# Substitutions in a nanobody against nucleoside 2-deoxyribosyltransferase

The target was a bacterial nucleoside 2-deoxyribosyltransferase.

Target sequence: MRYYIAYKFLDSDKEILKKRLGIISDMIEETGNTAFIFYRDTQNRGAISTPTDQIIRQAFIEVKKSDIIVAFIESGEKSEGMLLEVGYAKALGKKLVLLIRKWIDLRFLRALADEIIEFDTIEDMEIKKQLQFVITHQLIKY

Starting nanobody, numbered sequentially along the chain: QVQLVESGGGLVQAEGSLRLSCLVSGDTSNYYSLGWYRQAPGKQREFVARIDDKGITSYADSVRGRFTISKDNSKKTLYLQMGSLQPEDTAVYYCRLNDGFYYWGQGTQVTVSS

Co-folded model of the target and the binder:
């Protein structure tokens, strides 16, 4: 299955974010699935600014190609792009996995989630086990 | 610029062994993982093995117990020791570095004959 990873780009430490997204991608790939990360897997990796409507339209194309959306949430700050991607995915009947730092209260995203995995740190072996269990036991019916 | 060059592929009989090497050059100071992937004709590229920056390894179920990933930091080389090879292991094997971007080698052909 193909997993679209939604994340907050604006105001993030880009090197830390890239490492954490790489960890999530590796965990998914170990189960025989594929992960899509917009900054990594598109041709325009920040070299030239793409107009906002073209970015979200390309993201919607990639969400439609995917079977599952993973929303990776490290802060309580809203991401307009992530919210639009999740809304579109749910309208298409896609499953939502919420990978969220403990104590963050994003009630609408939590209400839409089919699976919720809470973490203190994404490098934790228990988070790896939880994510891979969800992939192999909770989502295999797709 | 990161570059990856695989070597050590070839033709081997079933139950045989082969060792693949991947020379990593360029700026590699801040990677998360190194890995091996393979692609058989008409199939998607699939995960084989991974080793992270702390030395923790993972394997696909299809190769667990038969393949061993390792690295030699002084030689900047990633290895895949493949044992008990079967015809279904026939593929192009690719080395990958993940530092938030994916960097791929050119691939090396492994062919296992019955």
């Amino acid at each position: 299955m193909r997993y679209y990873i939604a994340y907050k780009f604006l105001d993030s430490d880009k090197e830390i974010l890239k490492k954490r997204l790489g960890i999530i991608s590796d965990m998914i790939e170990e189960t025989g699935n594929t992960a899509f990360i917009f900054y990594r897997d598109t041709q325009n990796r920040g070299a030239i600014s793409t107009p906002t409507d073209q970015i979200i339209r390309q993201a919607f194309i990639e969400v439609k190609k995917s079977d599952i959306i993973v929303a990776f949430i490290e802060s309580g700050e809203k991401s307009e792009g992530m919210l639009l991607e999740v809304g579109y995915a749910k309208a298409l009947g896609k499953k939502l996995v919420l990978l969220i730092r403990k104590w963050i209260d994003l009630r609408f995203l939590r209400a839409l989630a089919d699976e919720i995995i809470e973490f203190d740190t994404i490098e934790d072996m228990e988070i790896k086990k939880q994510l891979q269990f969800v992939i192999t036991h909770q989502l295999i019916k797709y | 610029q990161v570059q990856l060059v695989e070597s050590g592929g070839g033709l081997v009989q079933a139950e045989g062994s082969l060792r693949l090497s991947c020379l990593v050059s360029g700026d590699t100071s801040n990677y998360y993982s190194l890995g091996w992937y393979r692609q058989a004709p008409g199939k998607q590229r699939e995960f084989v093995a991974r080793i992270d920056d702390k030395g923790i390894t993972s394997y696909a179920d299809s190769v667990r117990g038969r393949f061993t990933i390792s690295k030699d930091n002084s030689k900047k080389t990633l290895y895949l020791q493949m044992g008990s090879l079967q015809p279904e292991d026939t593929a192009v094997y690719y080395c990958r570095l993940n530092d938030g971007f994916y960097y791929w080698g050119q691939g090396t052909q492994v062919t296992v004959s019955s």

All structures and outcomes below were predicted by a computer model, and none was verified in the laboratory.

1. The first substitution was Y32H, in the nanobody's CDR1, where the tyrosine lay against target K19 and G22. The variant came out behind in the prediction, so the starting design remained the parent sequence, the best design so far and the basis for the next trial. The model could not place the variant reliably on the target. The smaller, more polar histidine ring may have been a poorer match for this patch of helix.

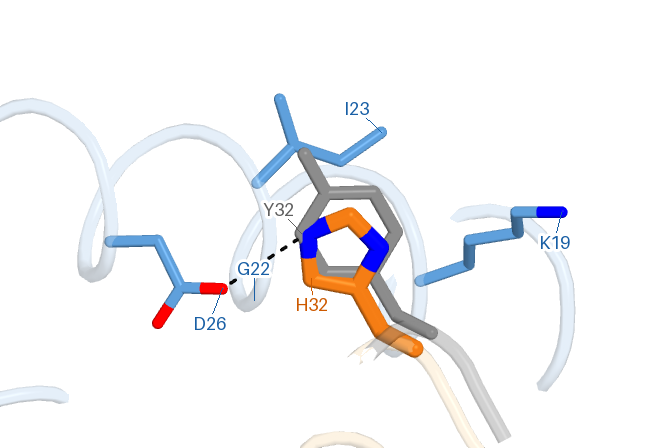
Close-up of Y32H, with the old side chain in gray, the new one in orange, and target K19, G22, I23 and D26 in blue. Each close-up shows one of several predicted models, with close polar atoms joined by dashes; some don't hold up in repeat predictions, and the text doesn't count them.

2. Y32E exchanged the same tyrosine, beside target K19 and G22, for a negatively charged side chain. Computed binding went down, and the substitution was dropped. A glutamate could in principle pair with the lysine, but no dependable binding arrangement emerged to support that idea.

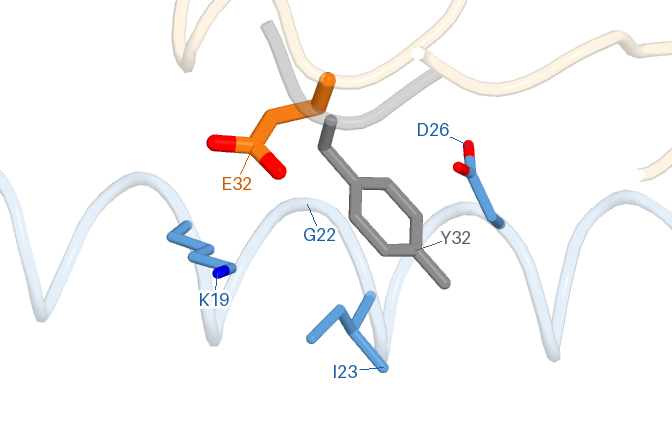
Y32E, shown with target K19, G22, I23 and D26.

3. Y32D put a shorter acid in place of the ring that touched target K19 and G22. This variant also fell behind the parent sequence in the prediction, and its position on the target was uncertain. Together, these trials suggested that position 32 needed nonpolar surface more than a charge opposite to the lysine's.

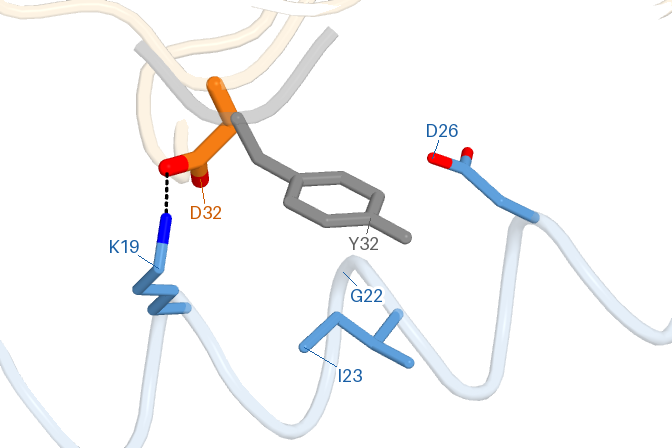
Y32D beside target K19, G22, I23 and D26.

4. S33Q lengthened the neighboring CDR1 residue, a serine hydrogen-bonded to target D26. Computed binding fell, and the serine stayed. Glutamine can also donate a hydrogen bond, so its extra length was a plausible cause, although the modelled complex was too uncertain to show this.

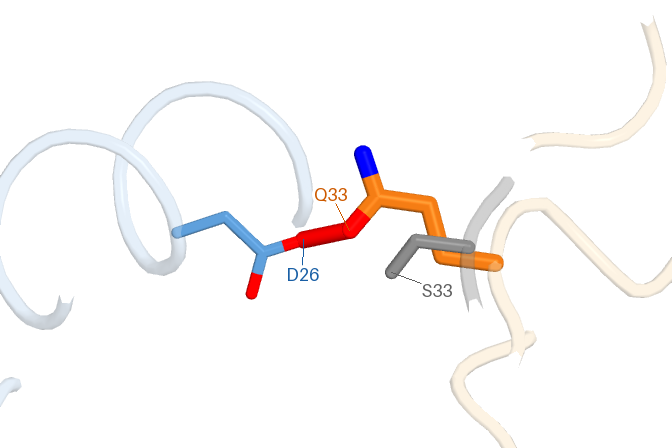
S33Q and target D26.

5. In CDR3, Y102W replaced a tyrosine that hydrogen-bonded to target S25, E29 and R40 and rested against E29 and R40. The prediction put the variant behind, and it was set aside. No trustworthy placement was found for it. The larger indole ring may have been hard to fit among these polar residues.

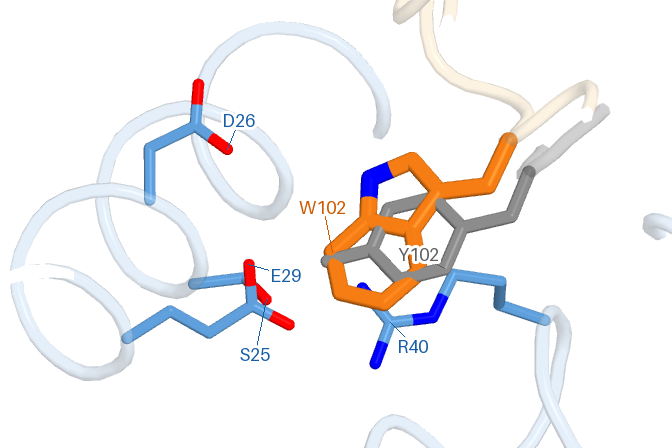
Y102W among target S25, D26, E29 and R40.

6. Y32V put a small, branched hydrocarbon side chain where the CDR1 tyrosine met target K19 and G22. Computed binding went up sharply, and the variant became the parent sequence. V32 kept contact with K19 and touched target I23 in place of G22. Elsewhere, binder N30 settled against K19 and hydrogen-bonded to it, binder D99 formed a salt bridge with target K18, and binder G100 lost its backbone hydrogen bond to target Y39. Valine probably suited the nonpolar surface of I23 and the lysine's carbon chain, as histidine and the acids had not, while its small size may have let the loop draw closer.

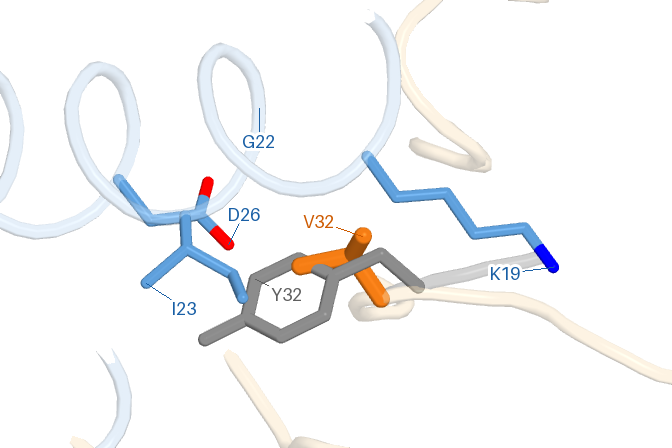
Y32V with target K19, G22, I23 and D26.

7. S58H changed a CDR2 serine that touched target E30 and hydrogen-bonded to it. The variant came out far behind in the prediction and was discarded. Histidine still lay against E30, but its hydrogen bond went to target K128. The bond to the glutamate was probably worth more than its replacement.

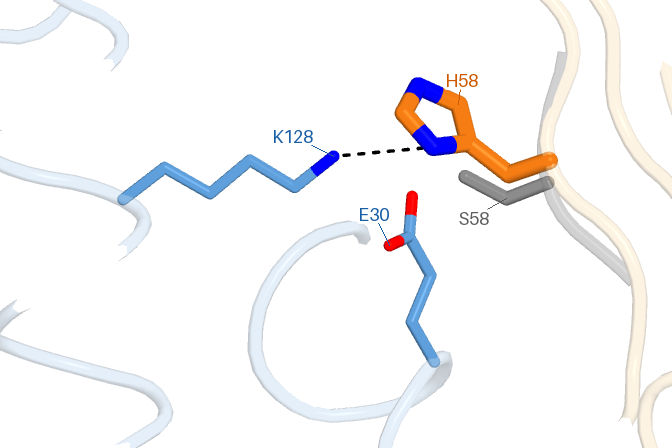
S58H with target E30 and K128.

8. Y102S removed the CDR3 ring that lay against target E29 and R40, at a residue hydrogen-bonded to them and to S25. Computed binding was about unchanged, and the parent sequence kept its tyrosine. S102 made only a backbone hydrogen bond to target R45. Binder R50 gained a salt bridge with E29 and a hydrogen bond to the backbone of target D26, and it left the like charge of target K128, while binder R96 came near that of R40. These shifts may have offset the missing ring, or the tyrosine may have contributed less than its contacts suggested.

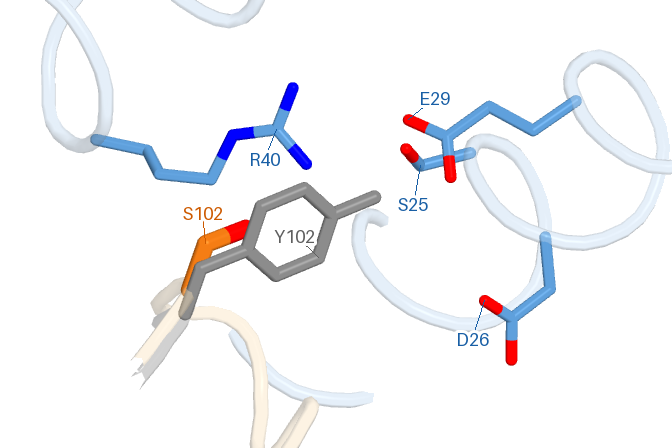
Y102S near target S25, D26, E29 and R40.

9. F101E introduced an acid in CDR3, where phenylalanine had rested on target K18, Y39 and R40. The variant came out ahead in the prediction and became the parent sequence, now carrying Y32V and F101E. E101 stayed against Y39 and formed a salt bridge with K18, which binder D99 gave up. Binder G100 regained its backbone hydrogen bond to Y39, and Y37 of the nanobody framework settled against target E29. A negative charge probably suited this lysine- and arginine-rich patch.

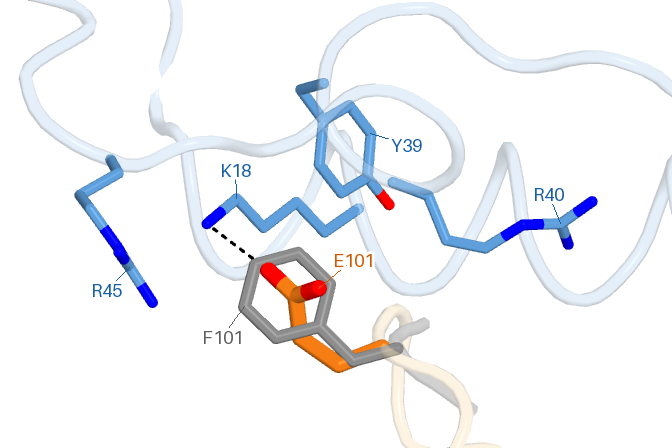
F101E with target K18, Y39, R40 and R45.

10. S33N replaced the CDR1 serine bonded to target D26 with a short amide. Computed binding dropped steeply, and the substitution was not kept. N33 still hydrogen-bonded to D26, and binder Y102 now did so too. However, binder Y37 no longer rested against target E29, and binder S58 lost its close fit with target E30 and a hydrogen bond to target K128. Even modest extra bulk seemed to disturb other parts of the interface.

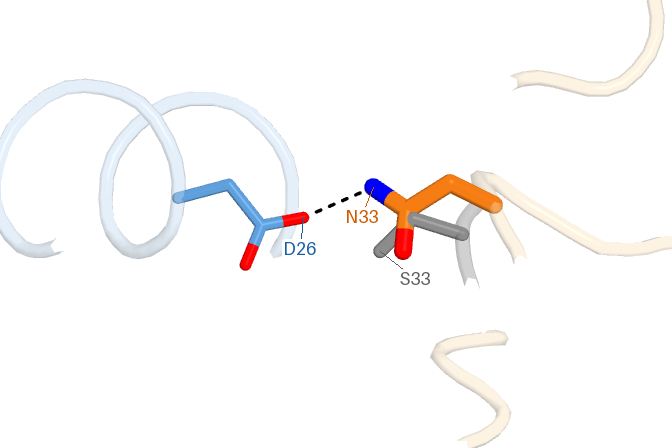
S33N beside target D26.

11. S33F exchanged the same serine, with its hydroxyl bonded to target D26, for an aromatic residue. The prediction placed the variant far behind the parent sequence, which was retained. F33 lay against target D26 and M27 without a hydrogen bond. Binder Y102 gained a bond to D26, but binder Y37 lost its contacts with target E29, and binder R50 no longer rested on D26. Covering a carboxylate with a large nonpolar ring was probably costly in both chemistry and space.

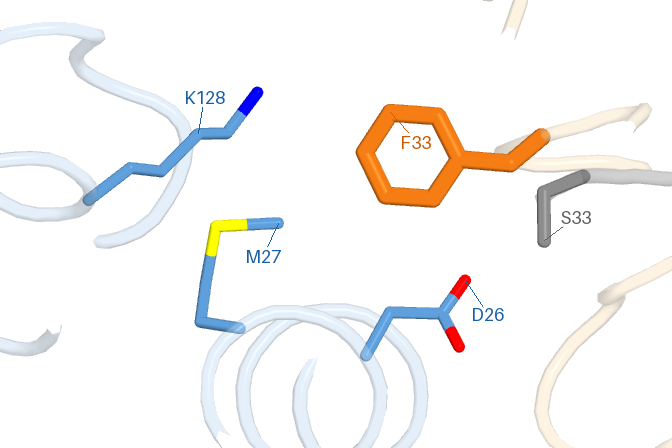
S33F with target D26, M27 and K128.

12. Y102N placed a small amide at the CDR3 position where tyrosine contacted target S25, E29 and R40. Computed binding went up, and Y102N joined Y32V and F101E in the parent sequence. N102 touched only R40. Binder N98 gained contact with target G22, while binder R96 came close to the like charge of R40. A smaller residue may have let CDR3 sit better on the helix, in keeping with the poor result for tryptophan. Serine had brought no gain in an earlier parent sequence, however, and the contacts did not fully explain asparagine's advantage.

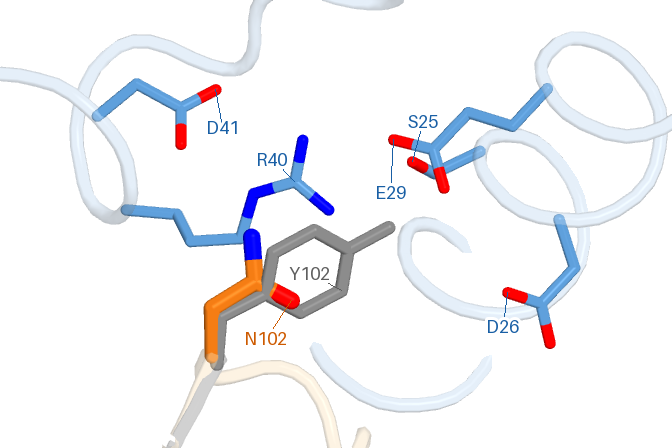
Y102N with target S25, D26, E29, R40 and D41.

13. G100A added a methyl group to the CDR3 glycine whose backbone hydrogen-bonded to target Y39. The variant finished far behind in the prediction, so glycine stayed. A100 preserved the bond and touched target K18. Binder V32 gained contact with target G22 and binder D53 formed a salt bridge with target K19, but binder N30 lost its hold on K19 and binder N98 no longer lay against G22. The loop may have needed glycine's small size or backbone freedom to seat its neighbors.

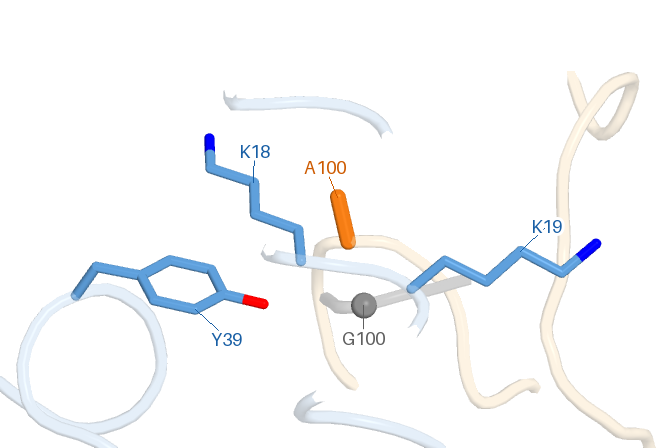
G100A near target K18, K19 and Y39.

14. E101Y replaced the CDR3 glutamate, which by now formed salt bridges with target K18 and R45 and touched Y39. Computed binding held roughly level, and the parent sequence kept E101. Y101 hydrogen-bonded to K18 and lay across target K18, Y39, R40 and R45. Binder Y103 also reached R45, while binder N98 and N102 no longer rested against target G22 and R40, respectively. Broader contact and a polar bond to the lysine apparently made up for the lost charge.

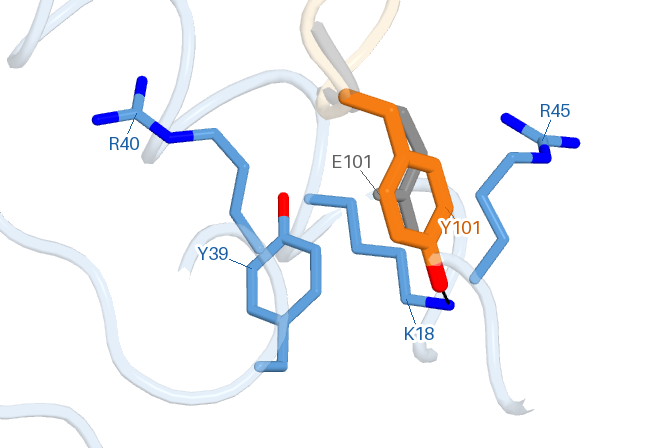
E101Y among target K18, Y39, R40 and R45.

15. R96N removed a CDR3 arginine that formed salt bridges with target D26 and E29 but sat near the positive target R40. The prediction showed a near tie, and R96 was retained. N96 made no consistent contact with the target, and binder Y37 no longer leaned on E29. The arginine's attraction to the acids may have been largely cancelled by repulsion from R40 and the cost of taking charged groups out of water.

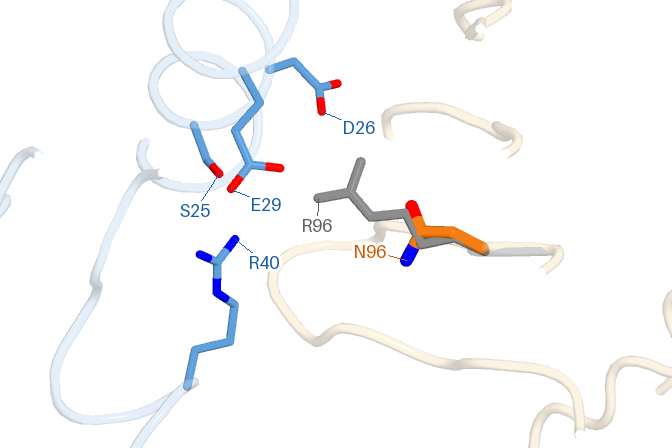
R96N with target S25, D26, E29 and R40.

16. S33K put a long, positive side chain in place of the CDR1 serine bonded to target D26. Computed binding went down by a wide margin, and the variant was dropped. The model gave no reliable complex, and hence no evidence of a salt bridge. As with glutamine, asparagine and phenylalanine, lack of room was the likely reason.

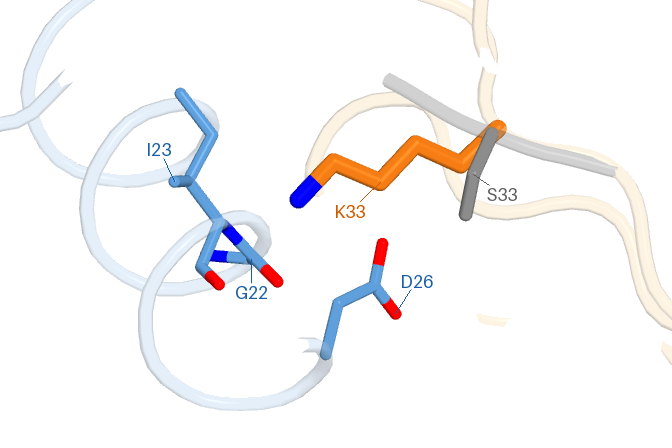
S33K, laid onto the earlier design's pose, with target G22, I23 and D26.

17. S58N substituted an amide for the CDR2 serine that touched and hydrogen-bonded to target E30. The variant ran about even with the parent sequence in the prediction, and serine stayed. N58 reproduced both kinds of contact. Set beside the histidine result, this suggested that the bond to E30 mattered more than which small polar residue supplied it.

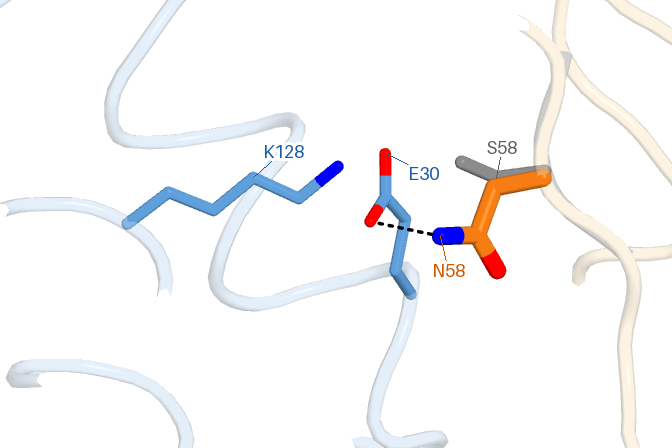
S58N beside target E30 and K128.

18. G100L placed a large nonpolar side chain on the CDR3 glycine whose backbone bonded to target Y39. Computed binding fell sharply, and the substitution was rejected. L100 kept that bond and touched target E15 and K18. As with alanine, binder V32 reached target G22 and binder D53 paired with target K19, while binder N30 ceased to rest against K19. Nanobody framework residues Y37 and F47 also lost their close fit with target E29. Adding a side chain here again seemed to shift the nanobody at a cost that new contacts did not repay.

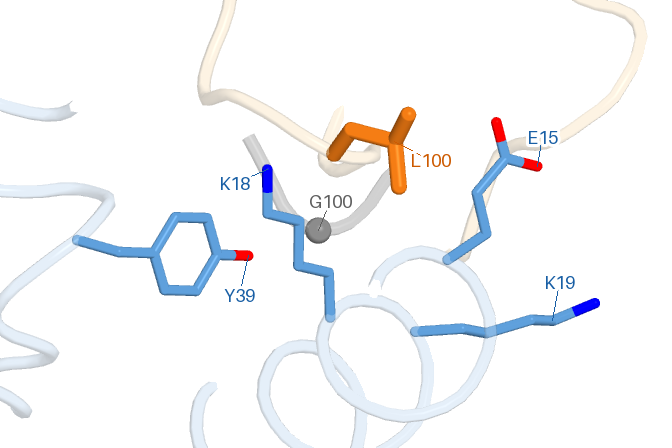
G100L with target E15, K18, K19 and Y39.

The best design overall carried Y32V, F101E and Y102N. It came out far ahead of the starting nanobody in the prediction, and its interface was modelled with confidence.

Final sequence: QVQLVESGGGLVQAEGSLRLSCLVSGDTSNYVSLGWYRQAPGKQREFVARIDDKGITSYADSVRGRFTISKDNSKKTLYLQMGSLQPEDTAVYYCRLNDGENYWGQGTQVTVSS

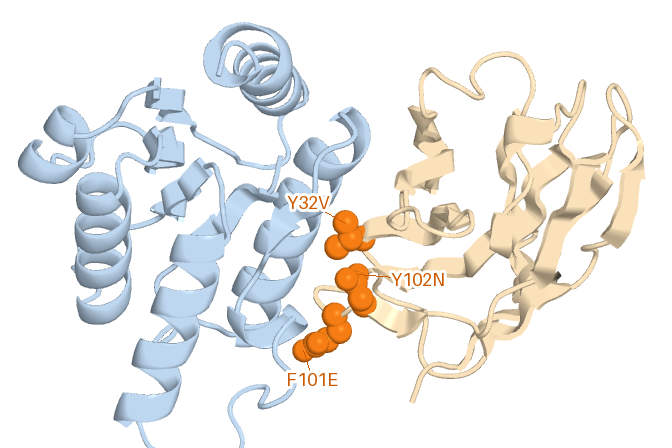
The whole final complex, with the target in pale blue, the nanobody in pale orange, and the side chains from Y32V, F101E and Y102N as orange spheres.

The predictions favored a binder that matched several neighboring patches on this target. At target K19 and I23, they favored a compact nonpolar residue at binder position 32, where valine gave a large gain and N30 also engaged the lysine. The acidic target residues D26, E29 and E30 were met by binder S33, Y37, F47, R50, S58, R96 and N98. Here the predictions favored serine at position 33 and a small hydrogen-bond donor, serine or asparagine, at 58. R96 could give way to asparagine with little change, and the others in this group were not varied.

Around target K18, Y39, R40 and R45, the predictions favored glycine at binder position 100, a residue able to bond to K18 at 101 (glutamate or, about equally, tyrosine), and asparagine at 102. They argued against histidine or acids at 32, larger residues at 33, histidine at 58, added side chains at 100 and tryptophan at 102, even where such a substitution offered an extra contact or an opposite charge.